Side-chain choices in a minibinder for intestinal fatty acid-binding protein

The target was intestinal fatty acid-binding protein, a small protein that carries fatty acids inside cells of the gut lining. The site addressed by the binder was a helical patch and its neighboring loops.

Target sequence: MAFDGNWKVDRSENYEKFMEQMGINIMKRKLGAHDNLKITIQQEGNKFTVKESSTFRNVEIIFMLGVNFEYSLADGTELSGTWNLEGNKLVGKFNRKDNGKELKAFREIVGDELIQTYIYEGVEAKRIFKRV

Starting sequence of the 84-residue minibinder: QLLRPDIPQFDADDPNATPEEAYEFFEILDDAGPEAFNSNEAMVQVLEGQLGLLERNQSKAKDKEKLERLRATLRDTIAEVKAD

Here is the predicted structure of the unmutated complex.
């Protein structure tokens, strides 16, 4: 499946501004900027198993396309929402449980890179991963 | 006093202090957030102490990746707080 594999973050664009917009404090933002994030994605039909591994945090997330689930961001922000496939692009629509505001996320393969985009309150950020 | 009274004390200059103890203390500071510090100057002083401990004890770290990530985080945070 197109997203299947082991991915390591290579670079980020506007990620600290995105975290600041999310209300994440300076220490957590700097920790996140240096997280050495790796993700493992395995897709079986509509089921995704995503393992996130960073220096201080390891989580496994299992979701079905179109089925609501809950997820905690590294800073502790609780989200509820869905991932769906729209063409070759994973489209994530989430709401924060603490204030109800929407967080949009996208995952897309471009060449040999996995591009993860976040949009929150008008701030767009990207994290670009390479296969490892 | 650099920190709120409810924050455990940690002596970064203790020659017996370990990188693993510094990681645990950083988790406490991170949970408490910037309000754990009585001032920006206090934050810089505490974080510089932590960074110094890690740098002096690099060879003793059991988890080199965690060491390097925390060193990078501390340097970046200190630099930004000083620039404000």
């Amino acid at each position: 499946m197109a997203f299947d594999g082991n991915w390591k973050v290579d670079r980020s664009e506007n990620y600290e501004k995105f975290m600041e917009q999310m209300g994440i404090n300076i220490m957590k933002r700097k920790l996140g900027a240096h997280d050495n994030l790796k993700i493992t994605i395995q897709q079986e039909g509509n089921k995704f198993t995503v393992k996130e591994s960073s220096t201080f945090r390891n989580v496994e997330i299992i979701f079905m396309l179109g089925v609501n689930f809950e997820y905690s961001l590294a800073d502790g922000t609780e989200l509820s929402g869905t991932w769906n496939l729209e063409g070759n692009k994973l489209v994530g629509k989430f709401n924060r449980k603490d204030n109800g505001k929407e967080l949009k996320a996208f995952r897309e393969i471009v060449g040999d890179e996995l591009i993860q985009t976040y949009i929150y309150e008008g701030v767009e950020a990207k994290r670009i991963f390479k296969r490892v | 006093q650099l920190l709120r009274p409810d924050i455990p004390q940690f002596d970064a200059d203790d020659p017996n202090a370990t990188p693993e103890e510094a990681y645990e203390f950083f988790e406490i500071l991170d949970d408490a957030g910037p309000e754990a510090f009585n001032s920006n100057e206090a934050m810089v002083q505490v974080l510089e102490g932590q960074l110094g401990l890690l740098e002096r004890n690099q060879s003793k770290a059991k988890d080199k990746e965690k060491l390097e990530r925390l060193r990078a985080t501390l340097r970046d945070t200190i630099a930004e707080v000083k620039a404000d």

On the target, E16, I26, M27, K28, R29, K30, L31 and H34 lay in helices, while N25, N36, T55 and F56 lay in loops. The binder faced this mix of hydrophobic, polar and charged groups with helix 1, the loop after it, and helix 3. All structures and binding effects described here were computed, and none was measured. Each mutant was made from, and compared with, the best design so far, called the parent.

The first mutant carried T73V in helix 3, where threonine had rested against target K30 and L31. Predicted affinity increased greatly. Valine kept both contacts and also reached target H34 and F56, while binder R69 lost its packing against H34. Valine is close to threonine in shape but has a methyl in place of the hydroxyl, so it probably avoided the cost of burying a polar group on a largely nonpolar surface. This mutant became the parent.

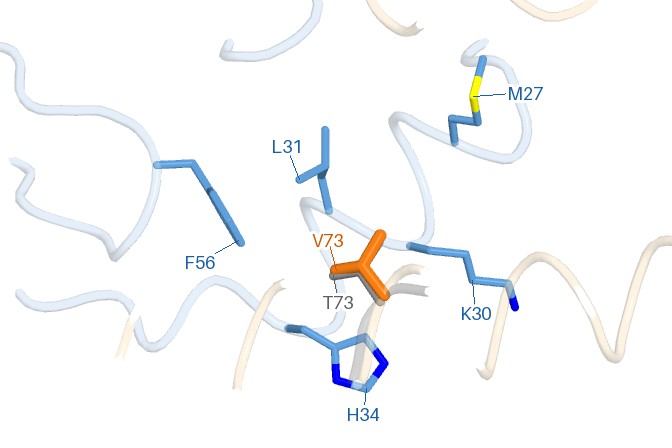
T73V, with the old side chain in gray, the new one in orange, and target M27, K30, L31, H34 and F56 in blue. Only one of the repeated predictions is pictured each time, with dashes for its possible hydrogen bonds; a bond that most other predictions lack is treated as absent in the text.

F26W in helix 1 was combined with K66S and V73M in helix 3. The phenylalanine had touched target M27 and L31, the lysine target T55, and the valine target K30, L31, H34 and F56. The mutant came out behind in the prediction. Tryptophan retained only M27 and serine hardly reached T55, whereas methionine kept all of valine's partners. The lost packing may have outweighed a few contacts gained elsewhere, but no single mutation could be blamed.

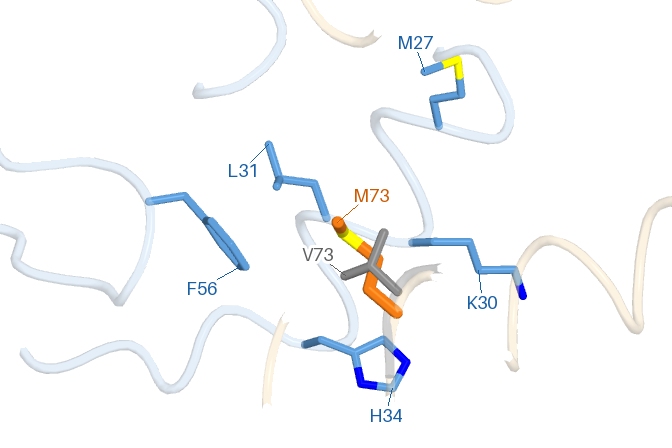
V73M among target M27, K30, L31, H34 and F56.

The next mutant joined D30A in helix 1, R69V in helix 3 and D84Q at the C-terminus. Binder D30 had packed against target K28 and L31, with a salt bridge and a backbone hydrogen bond to K28. Binder R69 had hydrogen-bonded to target N36 and lain against N36, T55 and F56, while binder D84 had no lasting contact. The predicted effect was positive.

The backbone of binder A30 now bonded to target N25, and binder V69 sat against target H34, T55 and F56. Binder D31 took over the salt bridge to target K28 and binder M43 met target M27, although binder V73 left F56. A compact hydrophobic residue plausibly suited the T55 and F56 loop better than a long, charged one, but its contribution was not isolated. All three mutations were carried forward with T73V.

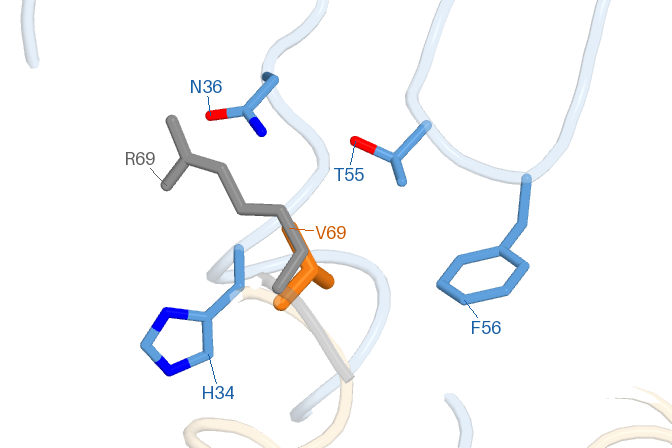
R69V beside target H34, N36, T55 and F56.

D31A, M43Y and E80A changed helices 1, 2 and 3, respectively. The aspartate had paired with target K28 and the methionine had touched target M27. The glutamate had lain on target I26, near E16, and formed salt bridges with target R29 and K30. Predicted affinity decreased. Binder Y43 and A80 kept the packing on M27 and I26, but neither alanine could form a salt bridge. Losing those charge pairs was a likely cause, and binder F37 also parted from target M27.

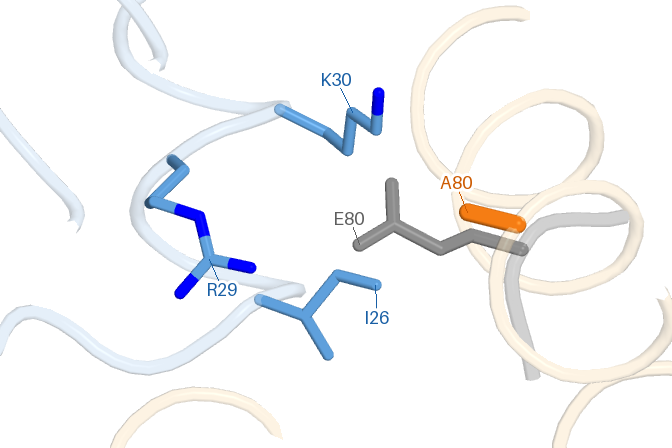
E80A with target I26, R29 and K30.

F37L, in the loop after helix 1, came with V69M and L70Q in helix 3. The phenylalanine had contacted target M27, the valine had covered target H34, T55 and F56, and the leucine had only grazed F56. This mutant was inferior by the score. Binder L37 had no steady partner, M69 lost target F56, and Q70 just brushed target L31. Binder E65 also lost hydrogen bonds to target N36 and T55. Poorer coverage of the hydrophobic M27 and F56 probably contributed.

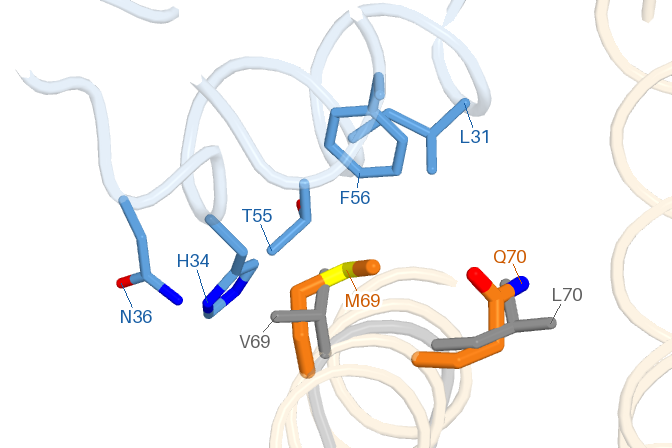
V69M and L70Q near target L31, H34, N36, T55 and F56.

T77E replaced a helix 3 threonine that had leaned on target I26. The mutation was predicted to be damaging. Glutamate lay against target M27 and K30 instead, and binder D76 gained a salt bridge to K30 but approached the like-charged target E16. Giving up I26 and placing a charge against a nonpolar side chain may both have been costly.

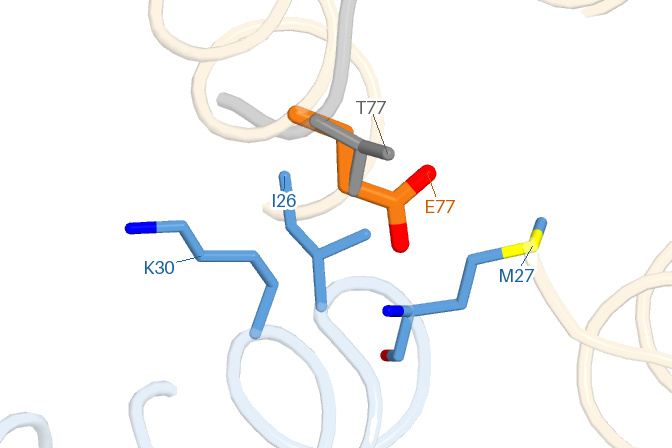
T77E with target I26, M27 and K30.

E27Q removed a charge from helix 1, at a residue in faint contact with target F56. Predicted affinity was essentially unchanged, so the parent stayed. Glutamine only skimmed target L31 and F56, which suggested that the position was too peripheral for its charge to matter.

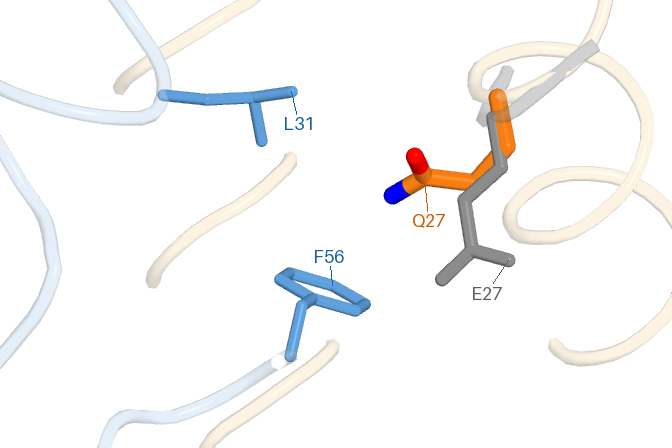
E27Q near target L31 and F56.

A72G removed a helix 3 methyl group that had rested on target H34. The mutant came out about level in the prediction. Glycine scarcely reached the histidine, so this small contact apparently contributed little.

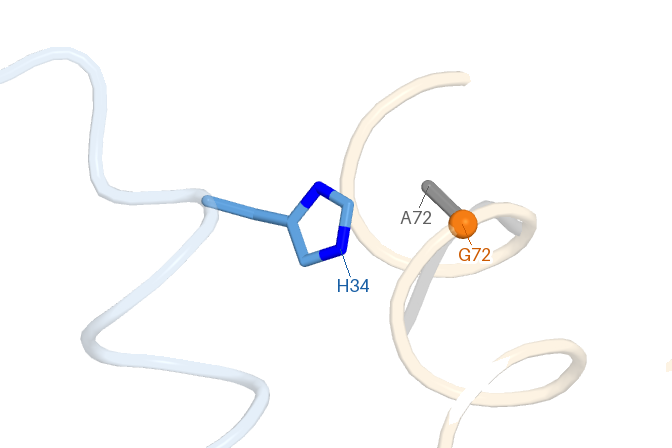
A72G beside target H34.

L70P changed the helix 3 leucine that lay at the edge of target F56. The predicted effect was negative. Proline made no lasting contact, binder E65 lost its hydrogen bonds to target N36 and T55, and binder M43 left target M27. Proline lacks the backbone NH that a helix uses for hydrogen bonding. Since the same contacts had disappeared in the mutant containing L70Q, however, the leucine itself may have helped position the helices.

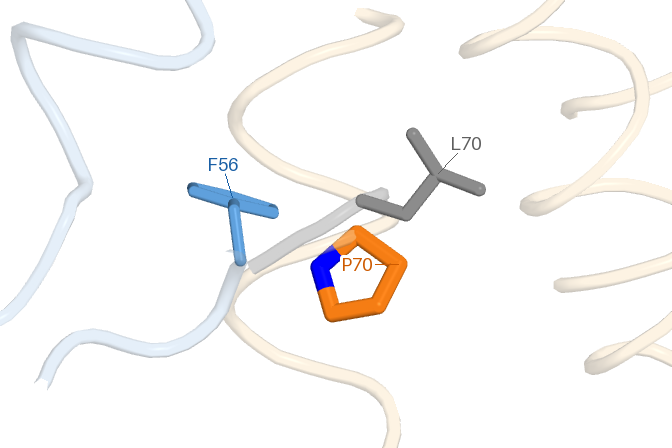
L70P near target F56.

N38D added a negative charge at a loop residue with no steady target partner. It was predicted to be tolerated, without benefit. Aspartate also stayed clear of the target, presumably too far from its basic residues to pair with them.

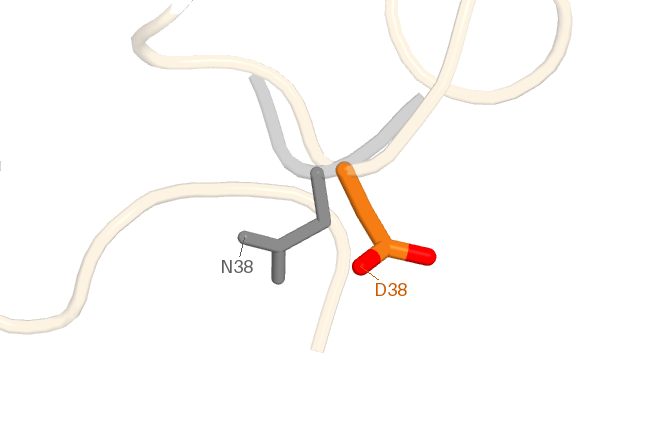
N38D, with no target residue close enough to be drawn.

V44I enlarged a helix 2 residue that had not engaged the target. The score put this mutant on a par with the parent. Isoleucine did not engage it either, and the binder seemed to have room for the extra carbon.

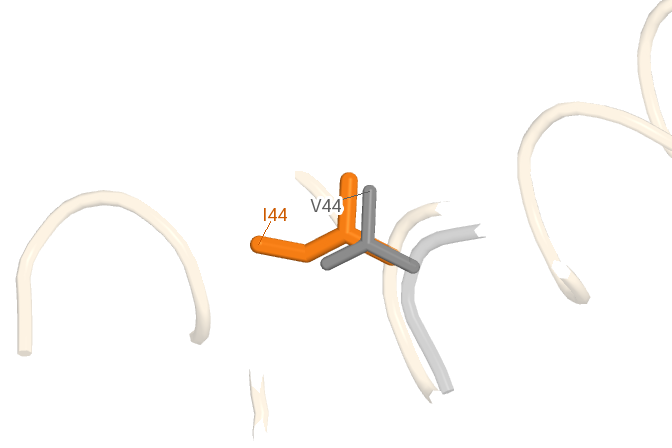
V44I, with no target residue near enough to appear.

V44I was then combined with D13N in a loop and E68L in helix 3. None of the original residues had a persistent target contact. The predicted effect was neutral. The replacements likewise found no partner, so removing these two negative charges apparently mattered little to the interface.

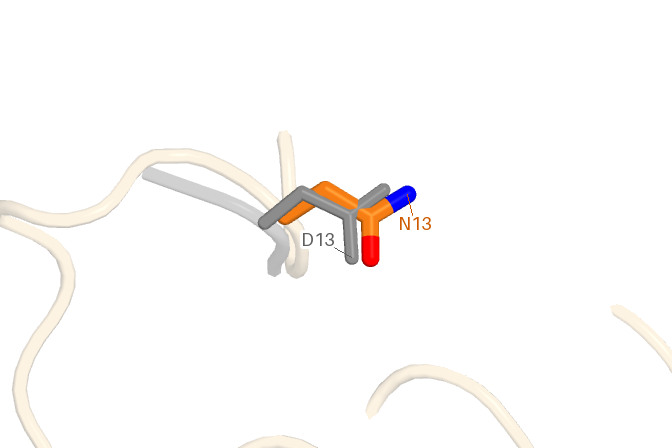
D13N, with no target residue within drawing range.

L29P, A30L and D31L altered consecutive residues of helix 1. The leucine had brushed target M27, the alanine backbone had bonded to target N25, and the aspartate had paired with target K28. The mutant came out far behind in the prediction. Binder L30 packed against target M27 and L31, and binder F26 lost those same partners. The hydrogen bond and salt bridge were gone too. Helix distortion by proline, crowding at position 30 and the missing charge could each have contributed.

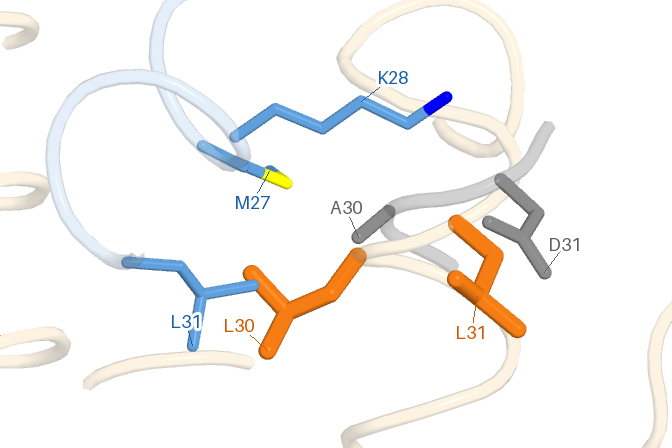
A30L and D31L facing target M27, K28 and L31.

M43F in helix 2 accompanied V69L and T77Q in helix 3. The methionine had touched target M27, the valine target H34, T55 and F56, and the threonine target I26. Predicted affinity decreased sharply. Phenylalanine kept M27, and leucine kept valine's partners while adding target D35, but binder E65 lost its hold on target N36 and T55. Glutamine traded I26 for target M27 and K30, with a hydrogen bond to the M27 backbone. The resemblance to T77E suggested that a long side chain fitted position 77 poorly even without a charge, though the other mutations may have shared the cost.

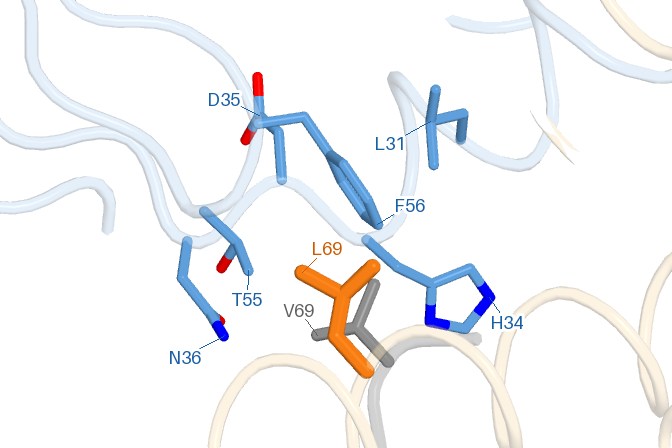
V69L among target L31, H34, D35, N36, T55 and F56.

A72L enlarged the helix 3 alanine next to target H34. Predicted affinity held about steady. Leucine touched the same histidine and nothing more, so its extra surface probably went unused.

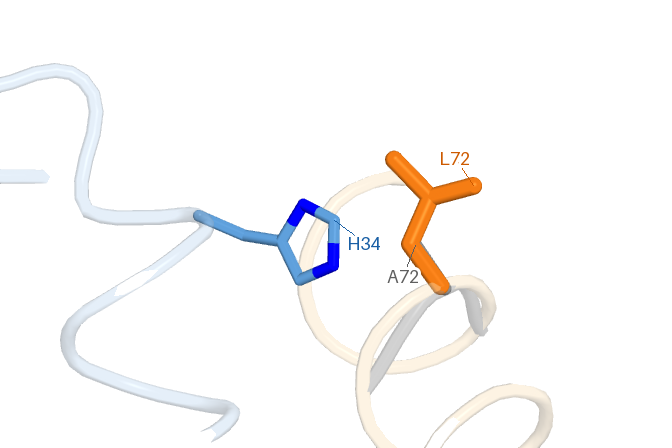
A72L beside target H34.

A72I put a beta-branched residue in place of that same alanine on target H34. The mutant was neither superior nor inferior by the score. Isoleucine also contacted only H34. Together with glycine and leucine, it indicated a position largely indifferent to size.

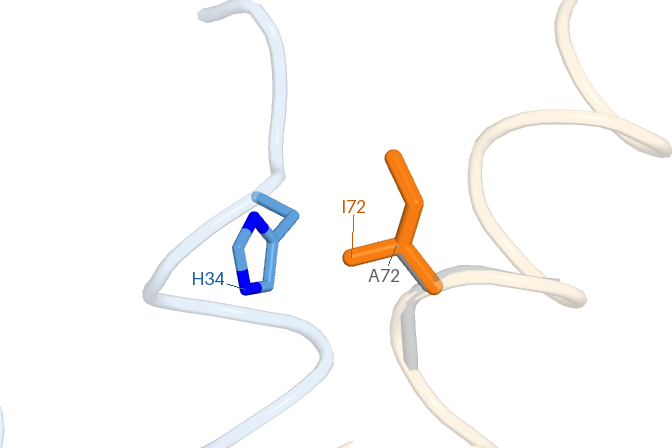
A72I beside target H34.

L29F and D31E in helix 1 were tested with D76E in helix 3. Binder L29 had grazed target M27, D31 had paired with target K28, and D76 had packed against target K30 and hydrogen-bonded to target H34. The combination was predicted to be tolerated but offered no advantage. Phenylalanine made fuller contact with M27, and both glutamates preserved the earlier interactions. Binder E76 added packing on H34 but sat near the negative target E16, so small gains and costs may have canceled.

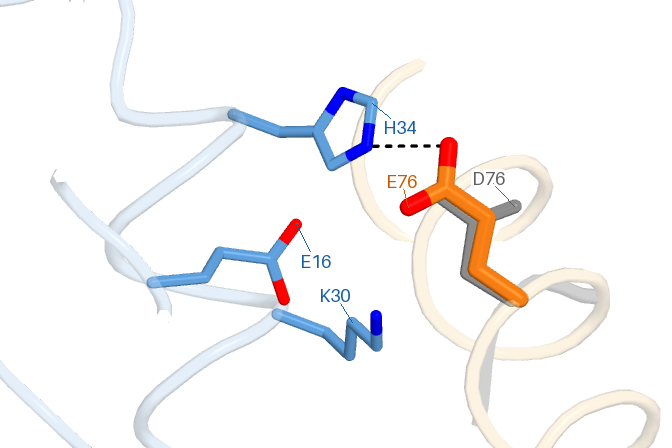
D76E with target E16, K30 and H34.

Another mutant combined D31Y in helix 1 with V69H and V73Y in helix 3. Binder D31 had formed the salt bridge to target K28, V69 had touched target H34, T55 and F56, and V73 target K30, L31 and H34. The predicted effect was strongly negative. Binder Y31 hardly reached K28, and binder H69 exchanged valine's packing for contact with target N36 and hydrogen bonds to N36 and T55. Binder Y73 extended to target M27, which binder F26 and M43 no longer touched. Bulky rings had probably disturbed a close fit, compounding the loss of the charge pair.

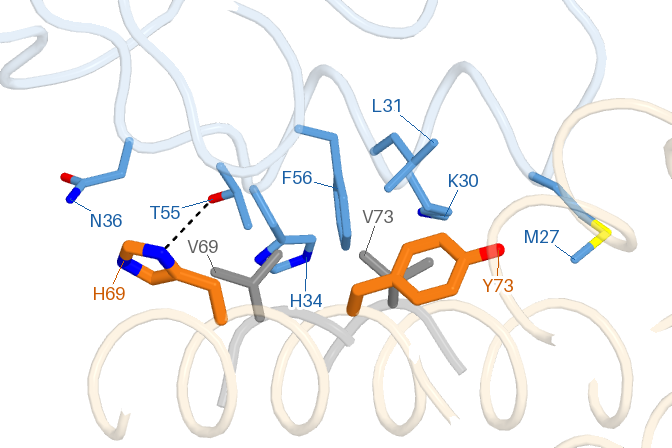
V73Y and V69H among target M27, K30, L31, H34, N36, T55 and F56.

K66R exchanged basic residues in helix 3, where lysine had lain along target T55 and F56. The mutant roughly tied with the parent in the prediction. Arginine kept both contacts and added a hydrogen bond to the T55 backbone. The contacts did not explain why that bond brought no gain.

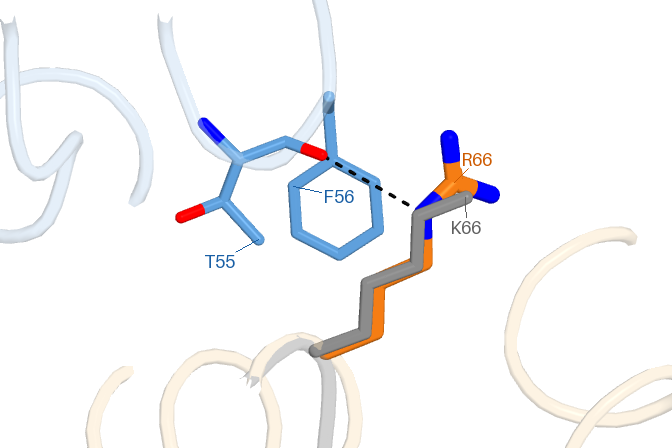
K66R beside target T55 and F56.

The best design overall was the third mutant, which carried D30A, R69V, T73V and D84Q and came out far ahead of the starting design in the prediction. Its interface was modelled with confidence.

Final sequence: QLLRPDIPQFDADDPNATPEEAYEFFEILADAGPEAFNSNEAMVQVLEGQLGLLERNQSKAKDKEKLEVLRAVLRDTIAEVKAQ

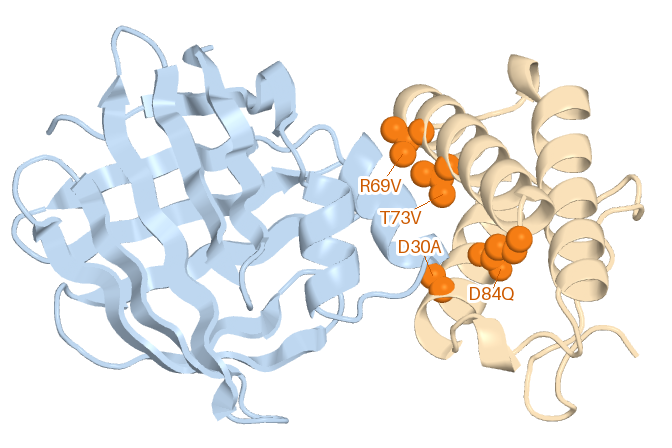
The final complex, with the target in pale blue, the binder in pale orange, and the side chains changed by D30A, R69V, T73V and D84Q as orange spheres.

Against this target, the predictions favored compact hydrophobic side chains on helix 3. The clearest case was valine at binder position 73, against target K30, L31 and H34. Valine at 69, against target H34, T55 and F56, and alanine at 30, by target N25, were supported only in combination. Around them, the favored design covered target M27 with binder F26, F37 and M43, target F56 with binder Y23 and K66, and target I26 with the short binder T77.

The predictions also favored keeping acidic residues opposite the target's basic helix, with binder position 31 paired to K28 and position 80 to R29 and K30. Binder E65 supplied hydrogen bonds to target N36 and T55, and binder D76 to target H34. Binder positions 13, 27, 38, 44, 68 and 72 accepted the substitutions tried without predicted gain. The changes to avoid were proline within the interface helices and long polar residues at 77, along with, on the evidence of combined mutations, larger side chains at 30, 69 and 73 and removal of the salt bridges.